Scientist: The target is an AA1-like domain-containing protein from Pseudogymnoascus: MNFLQPIFALLFSITFSHACLTLDGVYTVSGAHSNTISATLNDNGKVTCKFSGTIDQDHYFANCIPTFASYIHRDLTKLAYSNDGREYVIDVKATRDFNNFEIYDRLSARAFCE

The starting antibody Fv, numbered sequentially along each chain, is: VH: EVQLVQSGAEVKKPGSSVKVSCKASGGTLSYNVDSWVRQAPGQGLEWMGGIYRYVGEANYAQKFQGRVTITADESTSTAYMELSSLRSEDTAVYYCARRPIYGGELIDNKLSWGQGTLVTVSS VL: NFMLTQPHSVSESPGKTVTISCTRSSGNIISFAMYWYQQRPGSAPTTVIYRKNERDSGVPDRFSGSIDSSSNSASLTISGLKTEDEADYYCQSTDLRFRFEVFGGGTKLTVL

Predicted complex (target, then binder):
Amino acid sequence: MNFLQPIFALLFSITFSHACLTLDGVYTVSGAHSNTISATLNDNGKVTCKFSGTIDQDHYFANCIPTFASYIHRDLTKLAYSNDGREYVIDVKATRDFNNFEIYDRLSARAFCE
Amino acid sequence: EVQLVQSGAEVKKPGSSVKVSCKASGGTLSYNVDSWVRQAPGQGLEWMGGIYRYVGEANYAQKFQGRVTITADESTSTAYMELSSLRSEDTAVYYCARRPIYGGELIDNKLSWGQGTLVTVSS
Amino acid sequence: NFMLTQPHSVSESPGKTVTISCTRSSGNIISFAMYWYQQRPGSAPTTVIYRKNERDSGVPDRFSGSIDSSSNSASLTISGLKTEDEADYYCQSTDLRFRFEVFGGGTKLTVL
Repeated sequence: MNFLQPIFALLFSITFSHACLTLDGVYTVSGAHSNTISATLNDNGKVTCKFSGTIDQDHYFANCIPTFASYIHRDLTKLAYSNDGREYVIDVKATRDFNNFEIYDRLSARAFCE
Repeated sequence: EVQLVQSGAEVKKPGSSVKVSCKASGGTLSYNVDSWVRQAPGQGLEWMGGIYRYVGEANYAQKFQGRVTITADESTSTAYMELSSLRSEDTAVYYCARRPIYGGELIDNKLSWGQGTLVTVSS
Repeated sequence: NFMLTQPHSVSESPGKTVTISCTRSSGNIISFAMYWYQQRPGSAPTTVIYRKNERDSGVPDRFSGSIDSSSNSASLTISGLKTEDEADYYCQSTDLRFRFEVFGGGTKLTVL
């Protein structure tokens, strides 16, 4: 029985090999540019995918650098991501916001981050 | 290590319906993705539809739209495929297949396949 | 939506090497998972390759998977062919929506 082993294993997990995947962006709900998305995926400090344009289908695929792919559901609650064929589905958080001309949702998601 | 056990073979008349079950057992009982794939004699694998619980929807191949219903029962770890208005060309082996999808996690597990259910449609 | 295209059949002698191709009609194949299944007569499919090039447990080293981005295709290569390799082989993929599975038409491998 080794309490030190679990503690060491936990510390190694914290310090190694975490890909911190984040989504940050905006979906415009109303206004002149309604139904448009502008968001980026950052994988461990590197922008791998960008969402831009009008969401006119049930799903919208991002433009991604080679070996990566992503799409987001039109309801903006789920995001799928592929890193070299390793595939993930993560939850997207939306926070409603406003300016004088538009209603929009600020989108965020995080996976594998400390 | 999830095992998928399907209901037994059936002989059906044209115009009737069939409902094939697929029960998951063993391992971690994850109810992530249940797909149905059929194979007519001498033919390839044909995806019919699936129910993807993590994303909350059932989807069907256009060929089967309106004739197939795929459901799942969480309490019994069982998925179902019902095909109506059967024709002789629906004679096939019907397979269930499952790929565990854990929210926010890598999809590492291979598809698990059921043993297949022969459905014969003849008068 | 996309299609996966495989040759209908291939044949080769025991001890030789065969390659089965699988071409994806749209979407960059290097960005998605690719799976290969073996199906012997009368049996359910079993996994040979998952994700692109990872062999399933118990699959001999003579089976390998590869991707060619220039032709947007995957390949299953079987070296040192044995008579028990005679089977149907299917490629399969999806496009991250997990709302459908796309199978290739299948390739019948004959070992003569």

Colleague: All structures and effects on binding here are computed rather than measured.

Scientist: Which way does binding move with tryptophan in place of VH Tyr52, phenylalanine in place of VH Tyr54, alanine in place of VL Arg97 and arginine in place of VL Phe98?

Colleague: Sharply downward, by prediction. Originally, VH Tyr54 touches target Lys78 and Val89, VL Arg97 meets Phe61 and Tyr71, and VL Phe98 covers Val89, while VH Tyr52 has no stable partner. The mutant cannot be placed reliably, so the cause is unclear. The starting design remains the baseline.

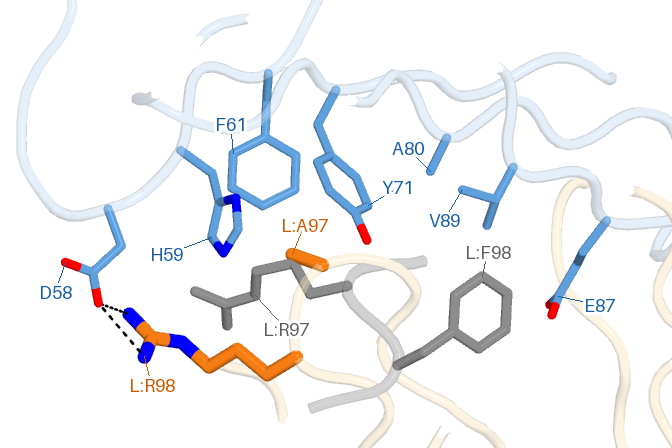
Alanine at VL 97 and arginine at VL 98 near target Phe61, Tyr71 and Val89, with old side chains gray, new ones orange and the target blue. These views use one predicted model apiece and draw its polar contacts as dashes; the discussion ignores those that don't recur across predictions.

Scientist: Is it worth putting tyrosine in place of VL Ser31, threonine in place of VL Lys52, glutamine in place of VL Arg97 and proline in place of VL Phe98?

Colleague: Probably not; predicted binding falls steeply, and no dependable complex emerges. VL Ser31 hydrogen-bonds to the target backbone at Thr67 and Phe68, where tyrosine may not fit, and threonine cannot reproduce VL Lys52's salt bridge to target Asp84. Any of the four changes could contribute.

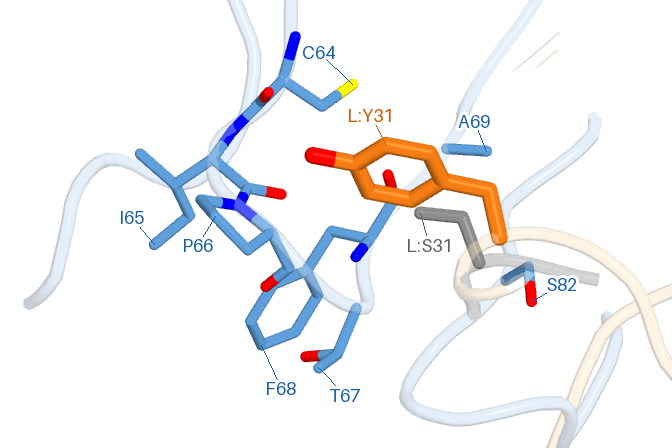
Tyrosine at VL 31, overlaid on the baseline pose, near target Thr67 and Phe68.

Scientist: Does it hurt to have lysine in place of VH Arg99, glutamate in place of VH Gly104, arginine in place of VL Ile30 and isoleucine in place of VL Leu96?

Colleague: No, it is predicted to help, and this mutant becomes the baseline. VH Lys99 turns a glancing contact with target Glu87 into a salt bridge. VL Arg30 keeps the packing against target Thr67 and pairs with Asp84. VH 104 loses its backbone bond to target Val89, and VL 96 retains packing only with Ala80 and Glu87. The binder also shifts, bonding VH Tyr54 to target Tyr71 and VH Glu57 to His73 and Arg74. Better charge pairing plausibly outweighs the losses, though no change is isolated.

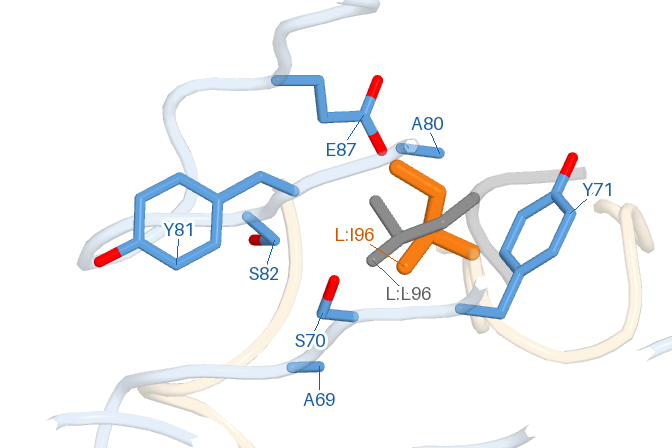
Isoleucine at VL 96 near target Ala80 and Glu87.

Scientist: Where does binding go with arginine in place of VH Tyr31 and leucine in place of VL Phe32?

Colleague: Far down in the prediction, without a trustworthy pose. In the baseline, VH Tyr31 lies against target Lys78 and Val89 and hydrogen-bonds to Asp91, while VL Phe32 rests on Ala69. Either ring may be needed.

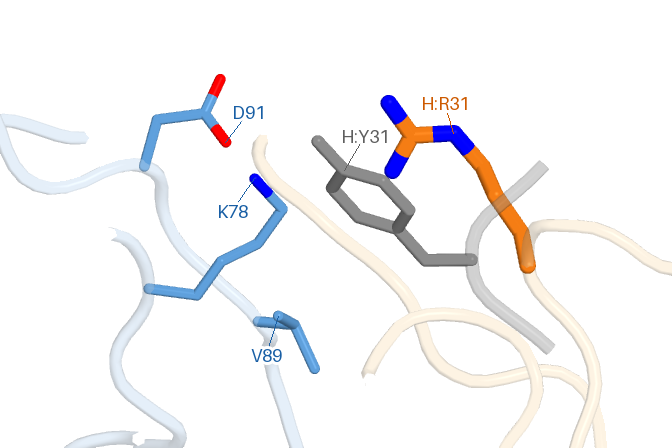
Arginine at VH 31 with target Lys78, Val89 and Asp91.

Scientist: Are threonine in place of VH Gly103 and histidine in place of VH Asn109 worthwhile?

Colleague: Probably, yes. A large gain is predicted, and both join the baseline. VH Gly103's backbone bond to target Val89 and VH Asn109's bond to Glu87 disappear, as does the VH Lys99 salt bridge, and the new residues make little contact. However, VH Tyr102 now lies against target Arg86 and Tyr88 and pairs backbones with Glu87. The benefit may come from reseating the loop along that strand.

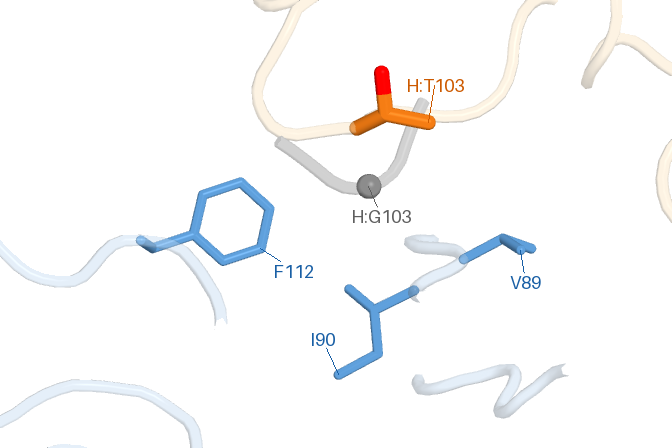
Threonine at VH 103 near target Val89 and Phe112.

Scientist: Do glutamine in place of VL Ile96 and tyrosine in place of VL Phe98 hurt?

Colleague: Yes, predicted binding suffers badly. VL Ile96 nestles against target Ala80, Tyr81, Ser82 and Glu87, and VL Phe98 against Phe61. Both replacements merely graze the surface, and VH Glu57 loses its salt bridge to target Arg74. This patch seems to prefer nonpolar partners.

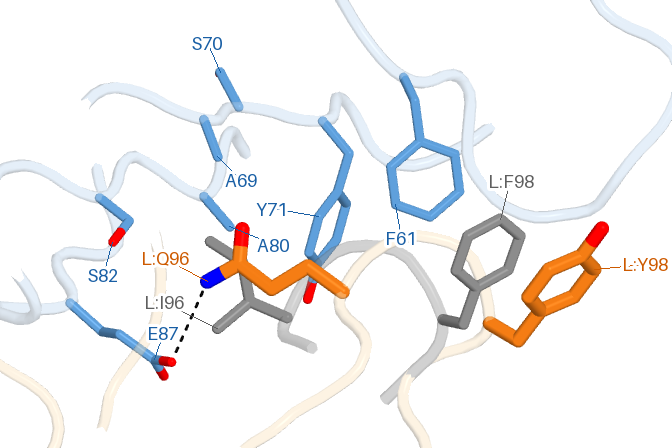
Glutamine at VL 96 and tyrosine at VL 98 near target Phe61, Ala80 and Glu87.

Scientist: Which direction does binding take with phenylalanine in place of VH Val55 and asparagine in place of VH His109?

Colleague: Downward, as modelled. The ring adds target Tyr71 to valine's contacts with His73 and Lys78, and neither residue at VH 109 holds a steady contact. Target Glu87 regains its salt bridge with VH Lys99 but loses a hydrogen bond from VL Thr94. These mixed shifts don't explain the decline.

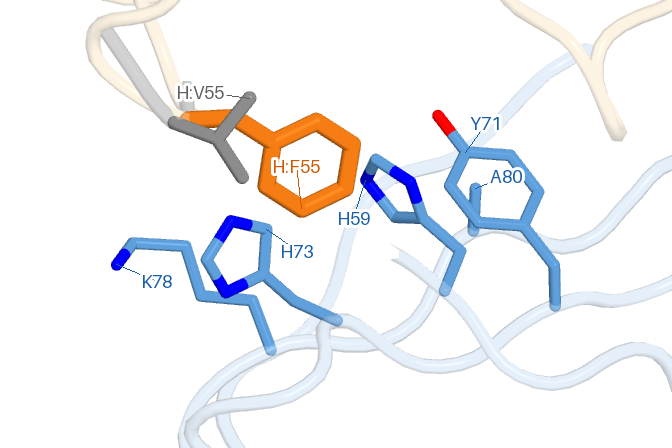
Phenylalanine at VH 55 near target Tyr71, His73 and Lys78.

Scientist: Would phenylalanine in place of VH Ile101 and alanine in place of VL Arg97 pay off?

Colleague: Probably not; a large loss is expected. VH 101 still touches target Val89, but VL 97 trades Phe61 and Ala69 for Tyr71, which loses its hydrogen bond with VH Tyr54. Alanine may lack the reach, or the larger ring may displace its neighbors.

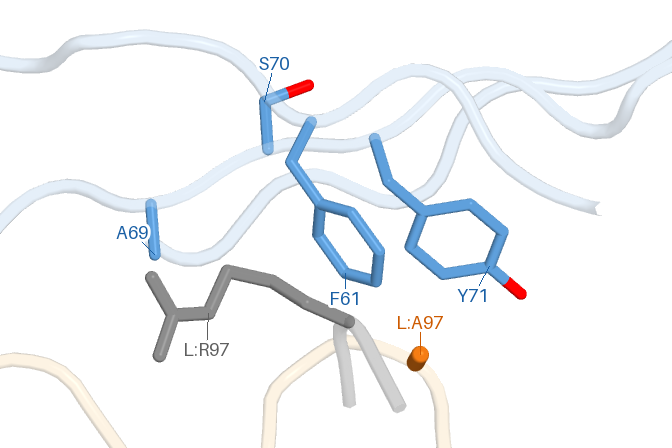
Alanine at VL 97 near target Phe61, Ala69 and Tyr71.

Scientist: Is binding harmed by serine in place of VL Ala33 and histidine in place of VL Lys52?

Colleague: Yes, it is predicted to weaken. Serine keeps the contact with target Glu87 and adds hydrogen bonds to it and Gly85. Histidine bonds to the target backbone at Asp84 and Gly85, but lysine's salt bridge to Asp84 is gone. Extra hydrogen bonds may not make up for that charge pair.

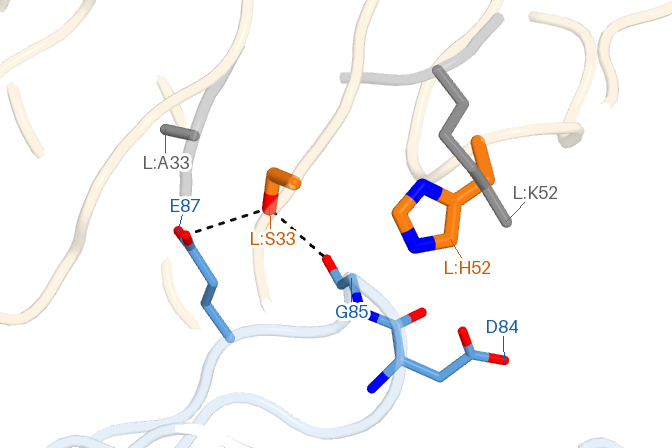
Serine at VL 33 and histidine at VL 52 near target Asp84, Gly85 and Glu87.

Scientist: How does binding move with serine in place of VH Thr103 and glycine in place of VL Arg30?

Colleague: Down, computationally. VH 103 only brushes the target either way. VL Arg30 touches target Thr67, salt-bridges Asp84 and pairs backbones with Gly85, whereas glycine hardly reaches them, making it the likelier cause.

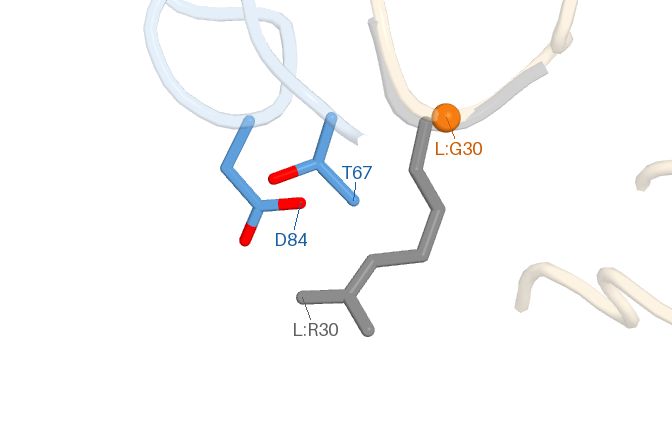
Glycine at VL 30 near target Thr67 and Asp84.

Scientist: Are valine in place of VH Tyr102 and lysine in place of VL Arg97 worth having?

Colleague: Probably not; modelled binding drops greatly. Valine keeps the backbone bonds to target Glu87 and Val89 but no longer covers Arg86. Lysine gains a salt bridge to target Asp56 while leaving Ala69, and VL Ile96 slips off Ala80 and Glu87. The lost packing apparently outweighs the new bridge.

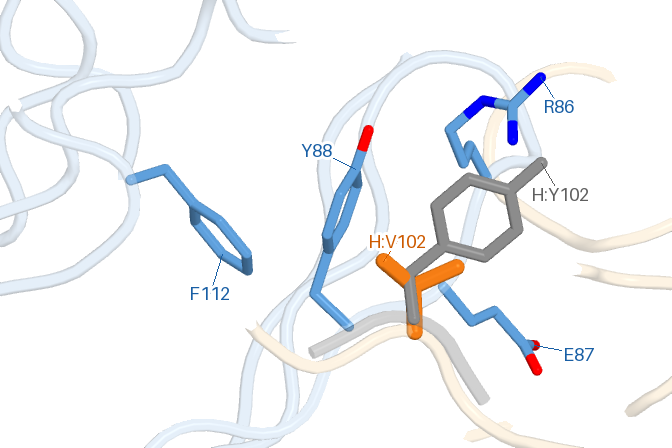
Valine at VH 102 near target Arg86, Glu87 and Tyr88.

Scientist: Do phenylalanine in place of VH Tyr102 and leucine in place of VL Phe32 impair binding?

Colleague: Yes, severely in the prediction, leaving no reliable pose. One change removes a hydroxyl from the ring by target Arg86 and Tyr88, and the other removes the ring on Ala69. Both mutants with leucine at VL 32 fare this way, which casts suspicion on it without proving anything.

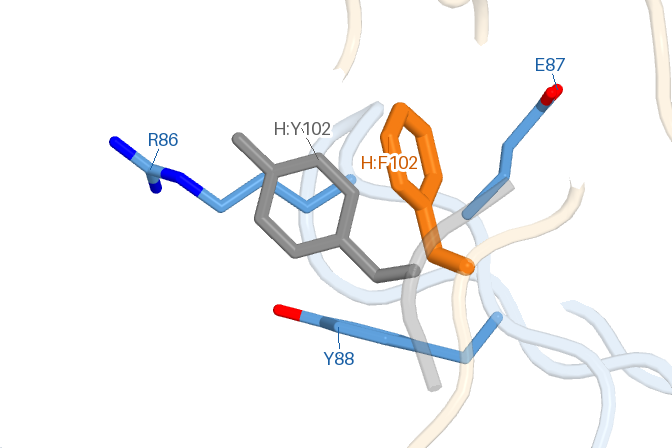
Phenylalanine at VH 102 with target Arg86, Glu87 and Tyr88.

Scientist: Where does binding head with lysine in place of VH Tyr54, glutamine in place of VH Glu57, tyrosine in place of VH Ile101 and histidine in place of VL Arg30?

Colleague: Steeply downward, as computed. The original residues engage target Tyr71, Arg74, Val89 and Asp84, respectively. Removing the charges behind two salt bridges could be costly, but the mutant's placement is too uncertain to tell.

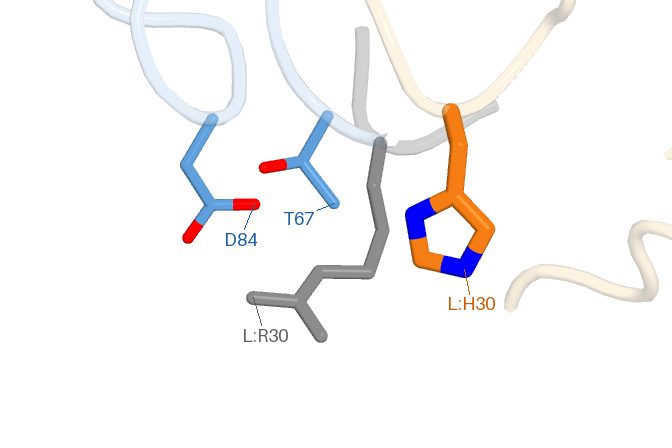
Histidine at VL 30 with target Thr67 and Asp84.

Scientist: Is there value in phenylalanine in place of VH Tyr54 and isoleucine in place of VH Tyr102?

Colleague: Probably not; binding is predicted to fall. Phenylalanine still meets target Val89 but lacks the hydroxyl that bonds to Tyr71. Isoleucine preserves the backbone pairing and the contact with target Tyr88, while exchanging Arg86 for Phe112. Either loss could matter.

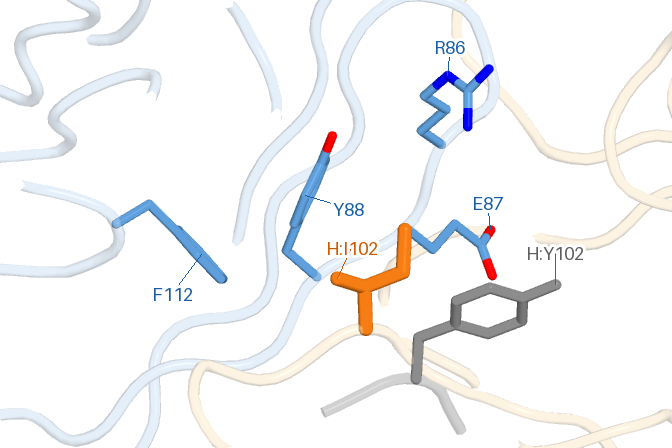
Isoleucine at VH 102 near target Arg86, Tyr88 and Phe112.

Scientist: Does binding suffer with glycine in place of VH Tyr102, asparagine in place of VH Thr103, lysine in place of VL Arg30 and glutamine in place of VL Glu54?

Colleague: Yes, a large drop is predicted. Glycine keeps the backbone bonds but none of tyrosine's packing, and VH 103 stays marginal. VL Lys30, though positive, misses target Asp84, and VL Gln54 gives up the salt bridge to Arg86. Contacts gained elsewhere apparently fail to compensate.

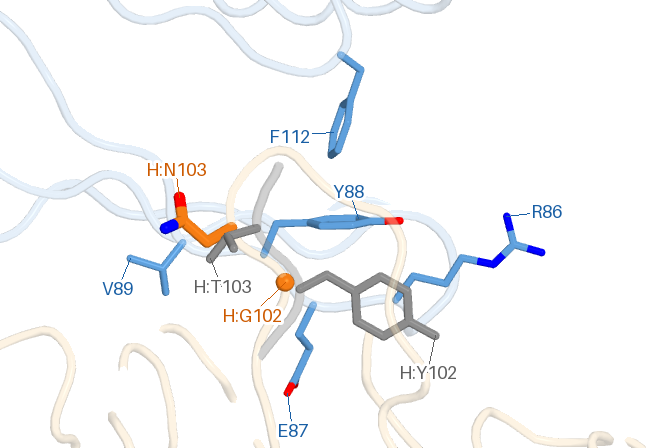
Glycine at VH 102 and asparagine at VH 103 near target Arg86, Tyr88 and Val89.

Scientist: Which design is best overall?

Colleague: The baseline carrying VH Lys99, Thr103, Glu104 and His109 with VL Arg30 and Ile96, predicted to bind far better than the start: VH: EVQLVQSGAEVKKPGSSVKVSCKASGGTLSYNVDSWVRQAPGQGLEWMGGIYRYVGEANYAQKFQGRVTITADESTSTAYMELSSLRSEDTAVYYCARKPIYTEELIDHKLSWGQGTLVTVSS VL: NFMLTQPHSVSESPGKTVTISCTRSSGNIRSFAMYWYQQRPGSAPTTVIYRKNERDSGVPDRFSGSIDSSSNSASLTISGLKTEDEADYYCQSTDIRFRFEVFGGGTKLTVL

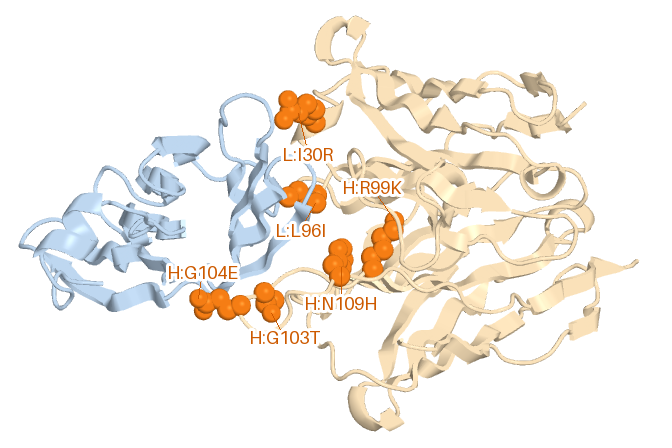
The final complex, with the target pale blue, the binder pale orange and changed side chains as orange spheres.

Scientist: What does this target want from a binder?

Colleague: The predictions favor a VH loop pairing backbones with target Glu87 and Val89, with tyrosine at VH 102 covering Arg86 and Tyr88, perhaps positioned by VH Thr103 and His109 together. They favor complementary charges around it: VL Arg30 and Lys52 for target Asp84, VL Glu54 for Arg86, and VH Glu57 for Arg74. Across the strand faces, they favor hydrogen-bonding tyrosines at VH 31 and 54, small VL Ser31, nonpolar VL Phe32, Ile96 and Phe98, and the long side chain of VL Arg97.

They discourage removing those rings, neutralizing those charges or making VL 96 and 98 more polar. Since every mutant combines changes, each single-position preference remains an inference.